Student: How does a nanobody grip a site where greasy leucines lie among charged arginines and glutamates? It has to cover the hydrophobic side chains without stranding charges away from water.

The target is an ABM domain-containing protein: MVDIGGVRLSGRMICATKAEADAVRQHLDAHIERTRAEPGCLLFEITPLGGGHAWSVEELWTDAPTFREHQRRAADSAWGRATAGIERRYRVEGLTPED

The starting nanobody is: EVQLLESGGGEVQPGGSLRLSCAASGFTLGDHAMSWYRQAPGKQREWVSIINYRGATVYAESVKGRFTISRDNAKNTLYLQMSSLRAEDTAVYYCARYQPLTDDEPPGGFYYYWGQGTLVTVKP

Computed backbone of the complex, before any changes:
């Protein structure tokens, strides 16, 4: 893995029920469009995996402050409310302890 | 099928300029974040620059002010304009696009589609 600097997130959202997967499908396009317009967003990809119940998530941000502001906004959004209960298995690189 | 083909490398004197190209096929280049990487002999591949969906650009500190990433969406081509070249810029240069995980791949890493690379040699 070549270090690009900034903050990187990689992982999966894994839905336990059809209702959770439907919530992802309903809100995904708006979430992606909004996120890609945010300051510091360099890469934001959420891609369906086979079987219809999981998505890969890949993100790259210029720095920790822009990443943290994204997380705050996303949690407070319609996306965040609709998907809050969905299991996320993420790895984040490039954060410091205060981040 | 996603394919990336770099070109434009060659030998150049210190202080010289080159423009690298990366022809993309199998996808619309402007819909993705695109990057340049380079690998010098005996070293790890390192990031050089990225251009994102909306045209924002970021550069590695070692090339900032000397290299310019750009794209031409009509030609589906990514560019790296290099100027004020130095011996330490000698490397194979690769363009790259993020590759989504499949069901069979472990999470937690960034995977990329890569080209075959183009060699830039800056003479001592």

Tutor: The structures and outcomes we discuss are all computed predictions rather than measurements. Numbering runs sequentially along each chain, without an antibody scheme, and residues belong to the binder unless I assign them to the target.

Student: Does p.Ser35Gly tend to improve or spoil binding?

Tutor: It is predicted to spoil it badly, so Ser35 stays. This CDR1 serine has no steady target contact, yet with glycine the complex cannot be modelled reliably. Contacts don't explain that; perhaps glycine loosens the binder's own structure.

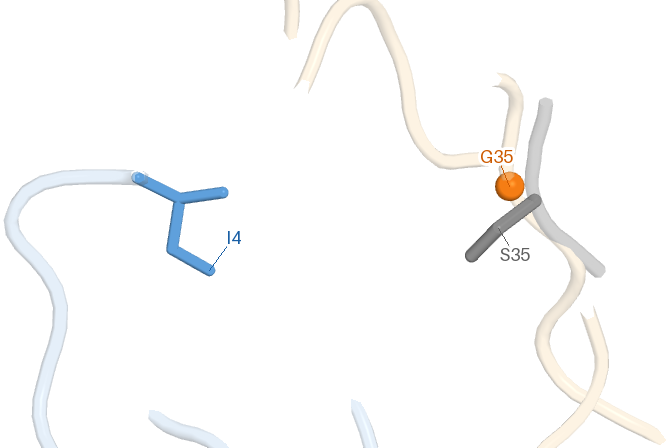
The p.Ser35Gly site near target Ile4, with the old side chain gray, the new residue orange and target residues blue. Dashes in these pictures mark polar contacts in a single prediction; the text follows the consensus of the predictions, so the two can differ.

Student: Should p.Leu101Val go into affinity maturation?

Tutor: It is optional, as predicted binding is about the same, and Leu101 stays. Either CDR3 residue only grazes target Arg12, Leu49 and Ser56. Nearby backbone hydrogen bonds to target Arg12 and Ser10 disappear at no evident cost.

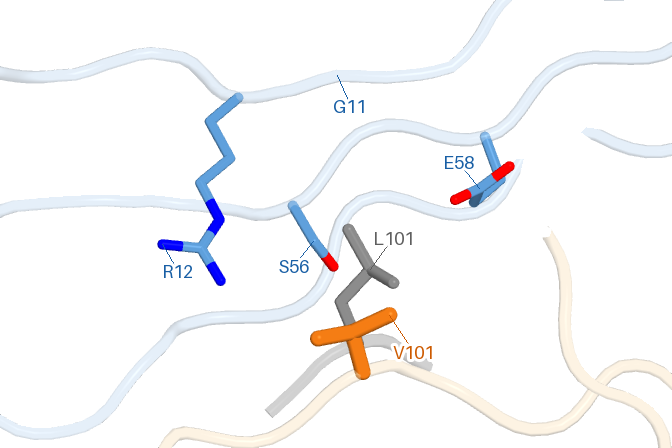
The p.Leu101Val site with target Gly11, Arg12, Ser56 and Glu58.

Student: Does p.Tyr98Phe disrupt association?

Tutor: No, modelled association is essentially unaffected, and Tyr98 stays. This CDR3 ring still rests against target Leu43 and Glu58 and adds target Glu45, suggesting that the hydroxyl is dispensable.

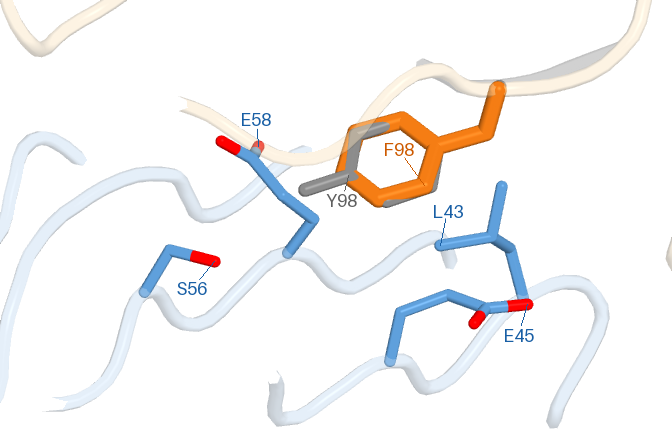
The p.Tyr98Phe site with target Leu43, Glu45, Ser56 and Glu58.

Student: What consequence does p.Tyr98Gly have?

Tutor: Predicted binding becomes weaker, so it is dropped. Glycine removes the ring covering target Leu43 and Glu58, and no dependable pose emerges. Since phenylalanine is tolerated, the ring is probably what matters.

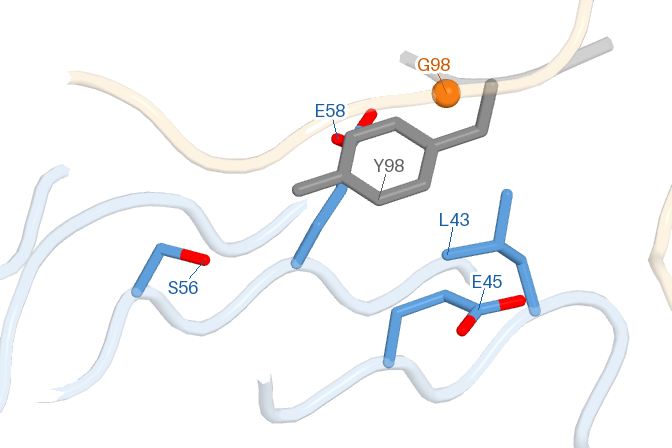
The p.Tyr98Gly site with target Leu43, Glu45, Ser56 and Glu58.

Student: After p.Ile50Phe, how well does the nanobody bind?

Tutor: About as well as before, by prediction, so Ile50 stays. In CDR2, isoleucine skims target Leu42 and Leu60, while phenylalanine settles against that Leu42. Ala33 loses its contact with target Leu43, which may offset the gain.

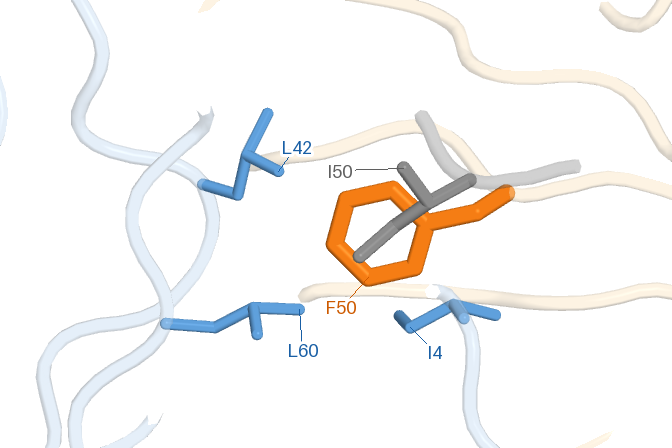
The p.Ile50Phe site with target Ile4, Leu42 and Leu60.

Student: Does p.Ile50Tyr/p.Val58Met/p.Pro107Lys improve or spoil binding?

Tutor: It is expected to spoil it severely and is discarded. Originally, Ile50 and Val58 in CDR2 brush target Leu42, and Pro107 in CDR3 brushes target Ser10 through Arg12. The variant has no trustworthy placement. Crowding or charge repulsion is plausible, but no single substitution can be blamed.

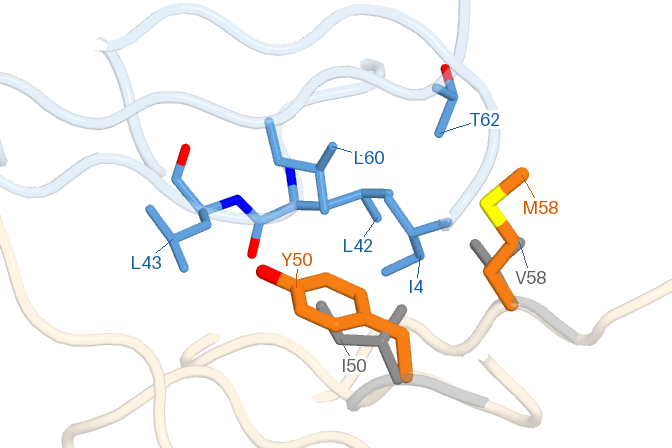
The p.Ile50Tyr/p.Val58Met sites, laid onto the earlier design's pose, with target Ile4, Leu42, Leu43, Leu60 and Thr62.

Student: Should p.Val58Ser go into affinity maturation?

Tutor: Yes, it boosts predicted binding and becomes the best design so far. Serine nestles against target Leu42, which valine hardly reaches, so a smaller side chain may allow a closer fit. The Gly108 and Gly109 backbones gain hydrogen bonds to target Arg8, while Gly109 releases target Ser10.

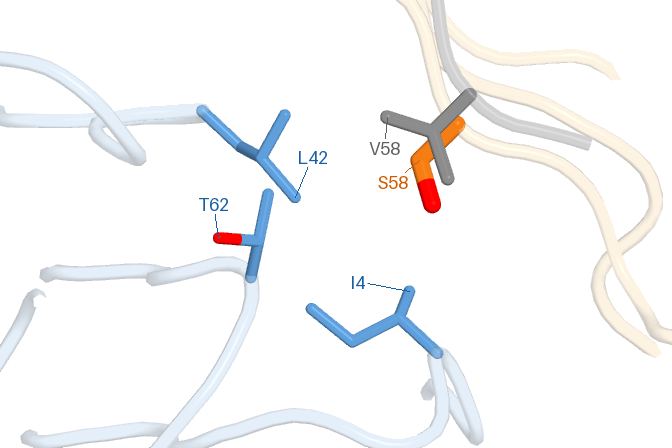
The p.Val58Ser site with target Ile4, Leu42 and Thr62.

Student: Does p.Gln99Arg disrupt association?

Tutor: No, modelled association is promoted, and Arg99 joins Ser58 in the best design so far. Neither glutamine nor arginine holds a steady target contact here. The Asp103 backbone gains a hydrogen bond to target Arg12, so the effect may be indirect, through the shape of CDR3.

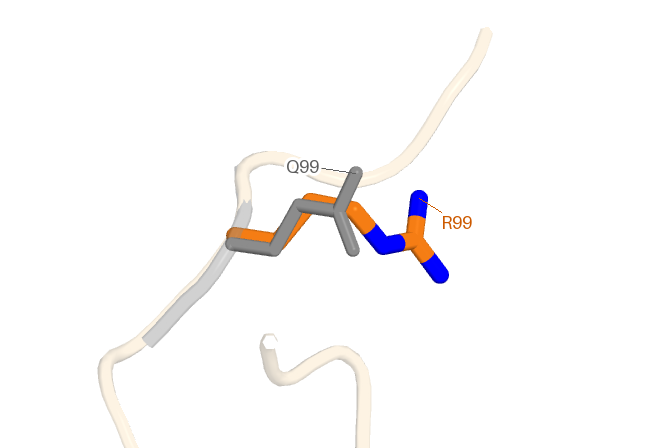
The p.Gln99Arg site, with no target residue close enough to draw.

Student: What does p.Ile50Met/p.Tyr98His/p.Phe110Tyr do to binding?

Tutor: Predicted binding becomes much weaker, so none is kept. Met50 extends from target Leu42 to Leu43 and Leu60, and His98 trades packing against target Glu45 for a hydrogen bond. In CDR3, Tyr110 keeps target Met1 but loses target Arg8, while Ser58 leaves target Leu42. More polar rings may suit this patch poorly, though the three effects cannot be separated.

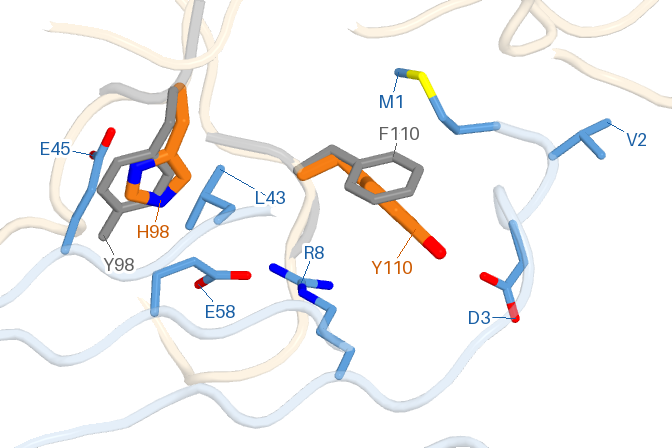
The p.Tyr98His/p.Phe110Tyr sites with target Met1, Arg8, Leu43, Glu45 and Glu58.

Student: How well does the nanobody bind after p.Ala33Phe/p.Asn52Ile/p.Asp104Gln?

Tutor: Far less well, the prediction says, and the variant is set aside. Beforehand, Ala33 in CDR1 touches target Leu43, Asn52 in CDR2 hydrogen-bonds to the target Cys41 backbone, and Asp104 in CDR3 grazes target Arg12. Afterwards, the pose is uncertain. Phenylalanine may crowd the site and isoleucine's side chain cannot hydrogen-bond, but neither cause is isolated.

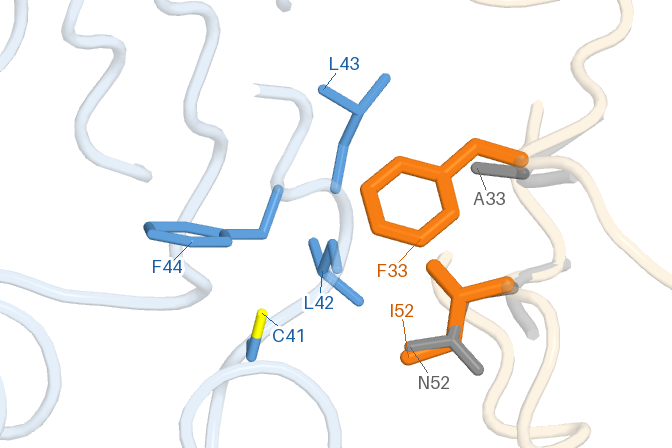
The p.Ala33Phe/p.Asn52Ile sites, laid onto the earlier design's pose, with target Cys41, Leu42, Leu43 and Phe44.

Student: Does p.Tyr53Lys tend to help or harm binding?

Tutor: It greatly harms predicted binding, so Tyr53 stays. This CDR2 tyrosine lies against target Arg36, Leu43 and Glu45, and hydrogen-bonds to target Glu45 and the target Phe44 backbone. Lysine yields no convincing pose, perhaps because it lacks the ring and brings positive charge near target Arg36.

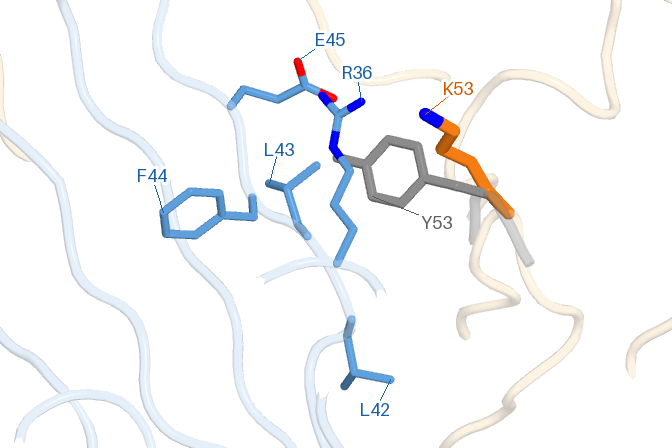
The p.Tyr53Lys site with target Arg36, Leu43, Phe44 and Glu45.

Student: Does p.Tyr53Gln belong in affinity maturation?

Tutor: No, it undermines predicted binding. Glutamine retains the contact with target Arg36 and the hydrogen bond to target Glu45, but loses target Leu43 and Phe44. A polar tip apparently replaces only part of what tyrosine supplies.

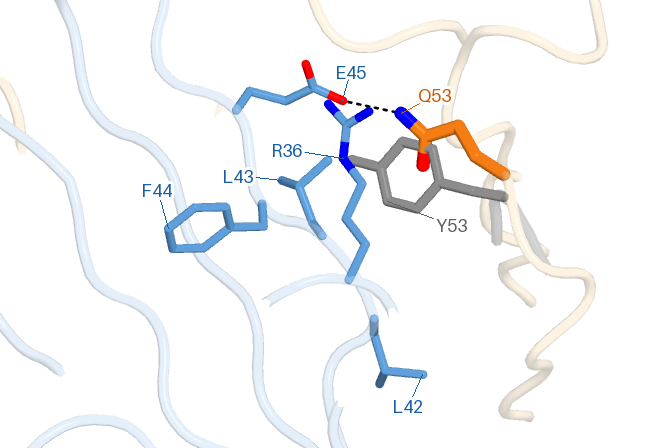
The p.Tyr53Gln site with target Arg36, Leu43, Phe44 and Glu45.

Student: Does p.Leu101Glu disrupt association?

Tutor: No, computed association is about the same, and Leu101 stays. Leucine now rests on target Arg12 and Ser56; glutamate forms a salt bridge with the former and a hydrogen bond with the latter. However, it approaches the like charge of target Glu58, and CDR3 backbone bonds to target Arg12 vanish. Gains and losses plausibly cancel.

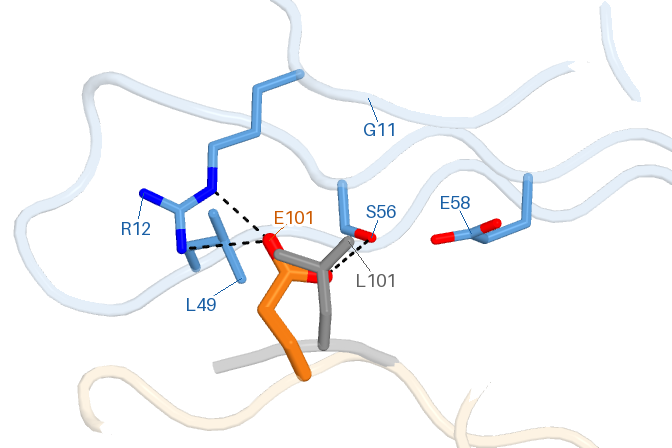
The p.Leu101Glu site with target Arg12, Ser56 and Glu58.

Student: What consequence does p.Ser58Arg/p.Leu101Phe/p.Glu105Asn have?

Tutor: Modelled binding becomes far weaker, so all three are dropped. Arg58 keeps target Leu42, adds target Gly5 and hydrogen-bonds to the target Thr62 backbone. But Phe101 gives up packing against target Arg12 and Ser56, and positions 102 and 105 lose backbone bonds to that arginine. The individual contributions remain unresolved.

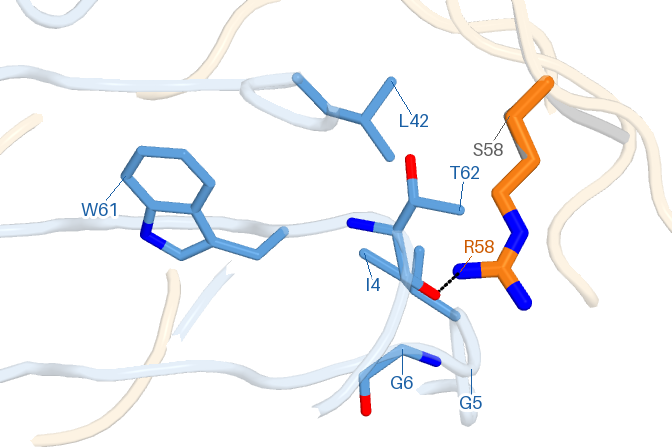
The p.Ser58Arg site with target Gly5, Leu42 and Thr62.

Student: After p.Ser58Phe, how well does it bind?

Tutor: Less well, by prediction, so Ser58 stays. The ring keeps target Leu42 and adds target Thr62, but Ala33 loses packing against target Leu43, as does Tyr53 against target Glu45. Bulk here may shift neighbouring contacts.

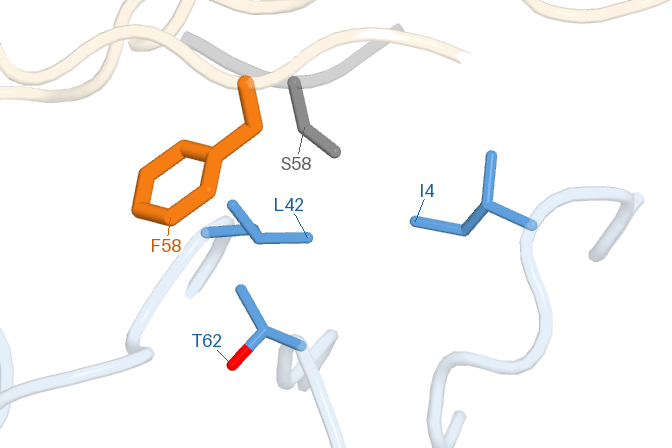
The p.Ser58Phe site with target Ile4, Leu42 and Thr62.

Student: Does p.Gly108Thr improve or spoil binding?

Tutor: It is predicted to do neither, and Gly108 stays. This CDR3 glycine's backbone hydrogen-bonds to target Arg8 and Ser10, which threonine merely brushes. A new bond from the Pro107 backbone to target Ser10 may compensate.

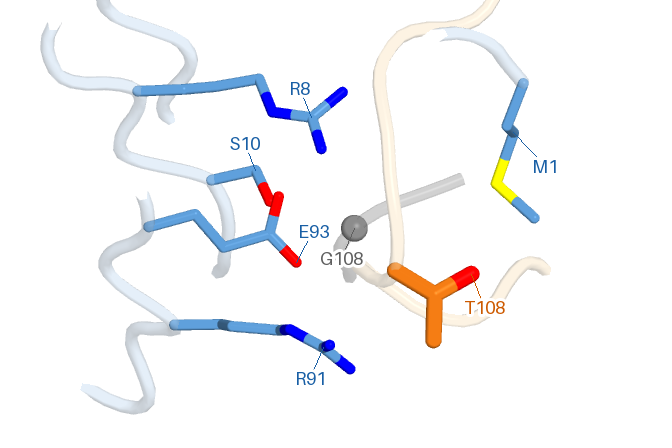
The p.Gly108Thr site with target Met1, Arg8, Ser10, Arg91 and Glu93.

Student: Should p.Asn52Ser go into affinity maturation?

Tutor: It is optional, with expected binding unaffected, and Asn52 stays. Serine preserves the hydrogen bond to the target Cys41 backbone and the packing against target Leu42, whose backbone it also bonds, although Ala33 and Tyr53 lose some packing. Either small polar residue seems adequate.

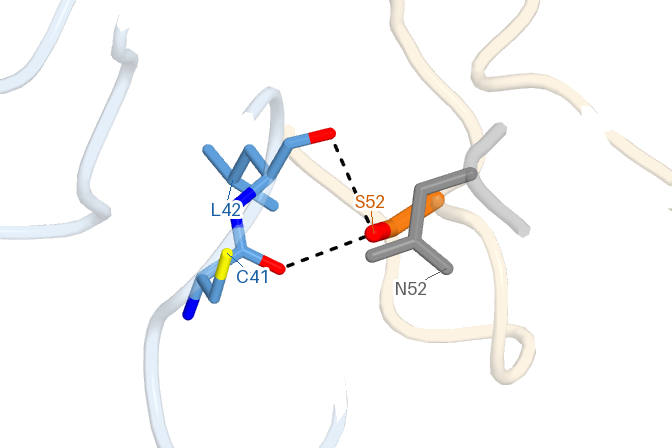
The p.Asn52Ser site with target Cys41 and Leu42.

Student: Does p.His32Tyr/p.Ser58Val/p.Gly109His disrupt association?

Tutor: No, predicted association is promoted, making this the best design so far. Position 32 in CDR1 still only grazes target Glu45, and position 58 still meets target Leu42. His109 exchanges glycine's backbone bond to target Arg8 for a light touch on target Ser10.

Elsewhere, framework Tyr37 gains packing against target Met1 and Asp3 and a hydrogen bond to that aspartate, while Ala33 and Ile50 lose their packing on the target's leucines. The framework contacts may explain the gain, but no substitution earns individual credit, and valine alone was previously less favorable than serine.

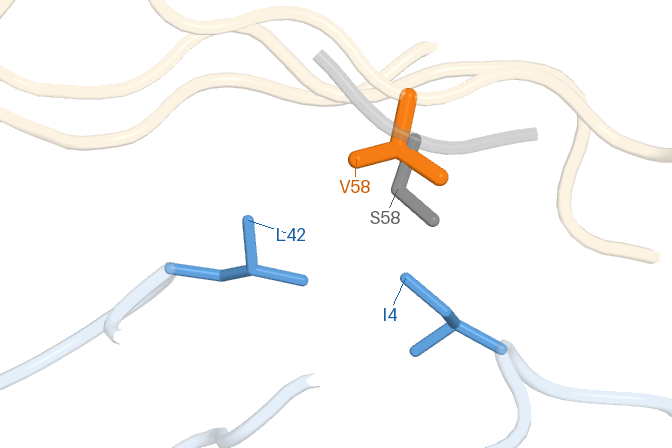
The p.Ser58Val site with target Ile4 and Leu42.

Student: What consequence does p.Tyr98Phe have in this background?

Tutor: Essentially none for predicted binding, so Tyr98 stays. Either ring covers target Leu43, and Ile50 picks up target Ile4. Again the hydroxyl looks unnecessary.

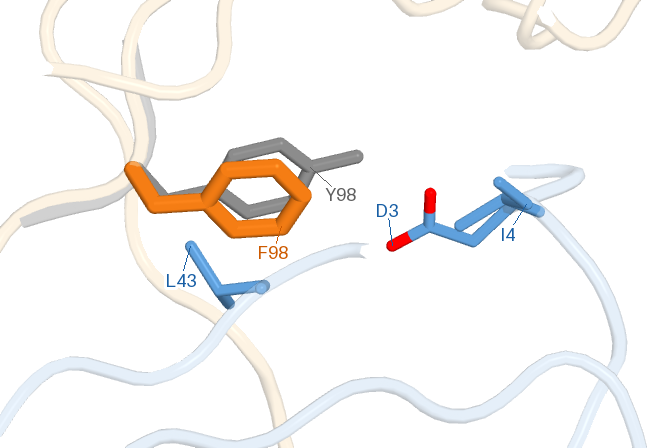
The p.Tyr98Phe site with target Asp3, Ile4 and Leu43.

Student: Which design is best overall?

Tutor: The one carrying p.His32Tyr/p.Gln99Arg/p.Gly109His, with position 58 back at valine. It is predicted to bind far better than the start, and its interface is modelled with confidence.

Its sequence is: EVQLLESGGGEVQPGGSLRLSCAASGFTLGDYAMSWYRQAPGKQREWVSIINYRGATVYAESVKGRFTISRDNAKNTLYLQMSSLRAEDTAVYYCARYRPLTDDEPPGHFYYYWGQGTLVTVKP

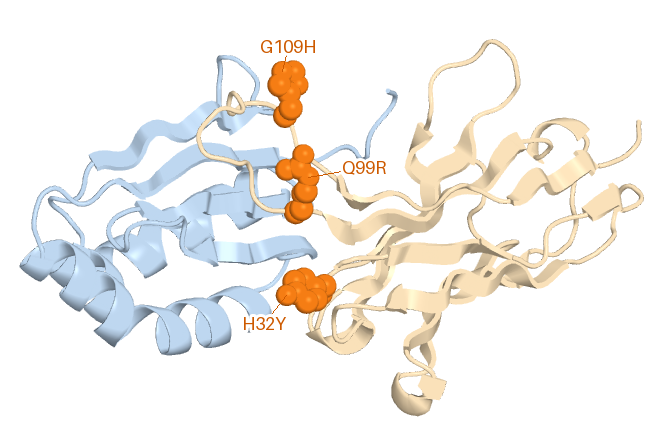
The whole final complex, with the target pale blue, the binder pale orange and the side chains that differ from the start as orange spheres.

Student: What does this target want from a binder?

Tutor: The predictions favor aromatic cover for target Leu43: tyrosine at 53, where it also makes hydrogen bonds, and tyrosine or phenylalanine at 98, with Phe110 sharing that patch. Beside target Leu42, they favor a small hydrogen-bonding residue at 52 and a compact one at 58.

In the best model, the CDR3 backbone engages target Ser10 and Arg12, while Tyr37, Gln44 through Trp47, Tyr112 and Trp114 hold the target's N-terminal residues. Arg99 is favored without a steady contact, and Tyr32 and His109 only as part of a combination.

The predictions argue against glycine at 35 or 98, lysine or glutamine at 53, and bulk at 58. An added contact, even a salt bridge, need not improve predicted binding when neighbouring contacts are lost.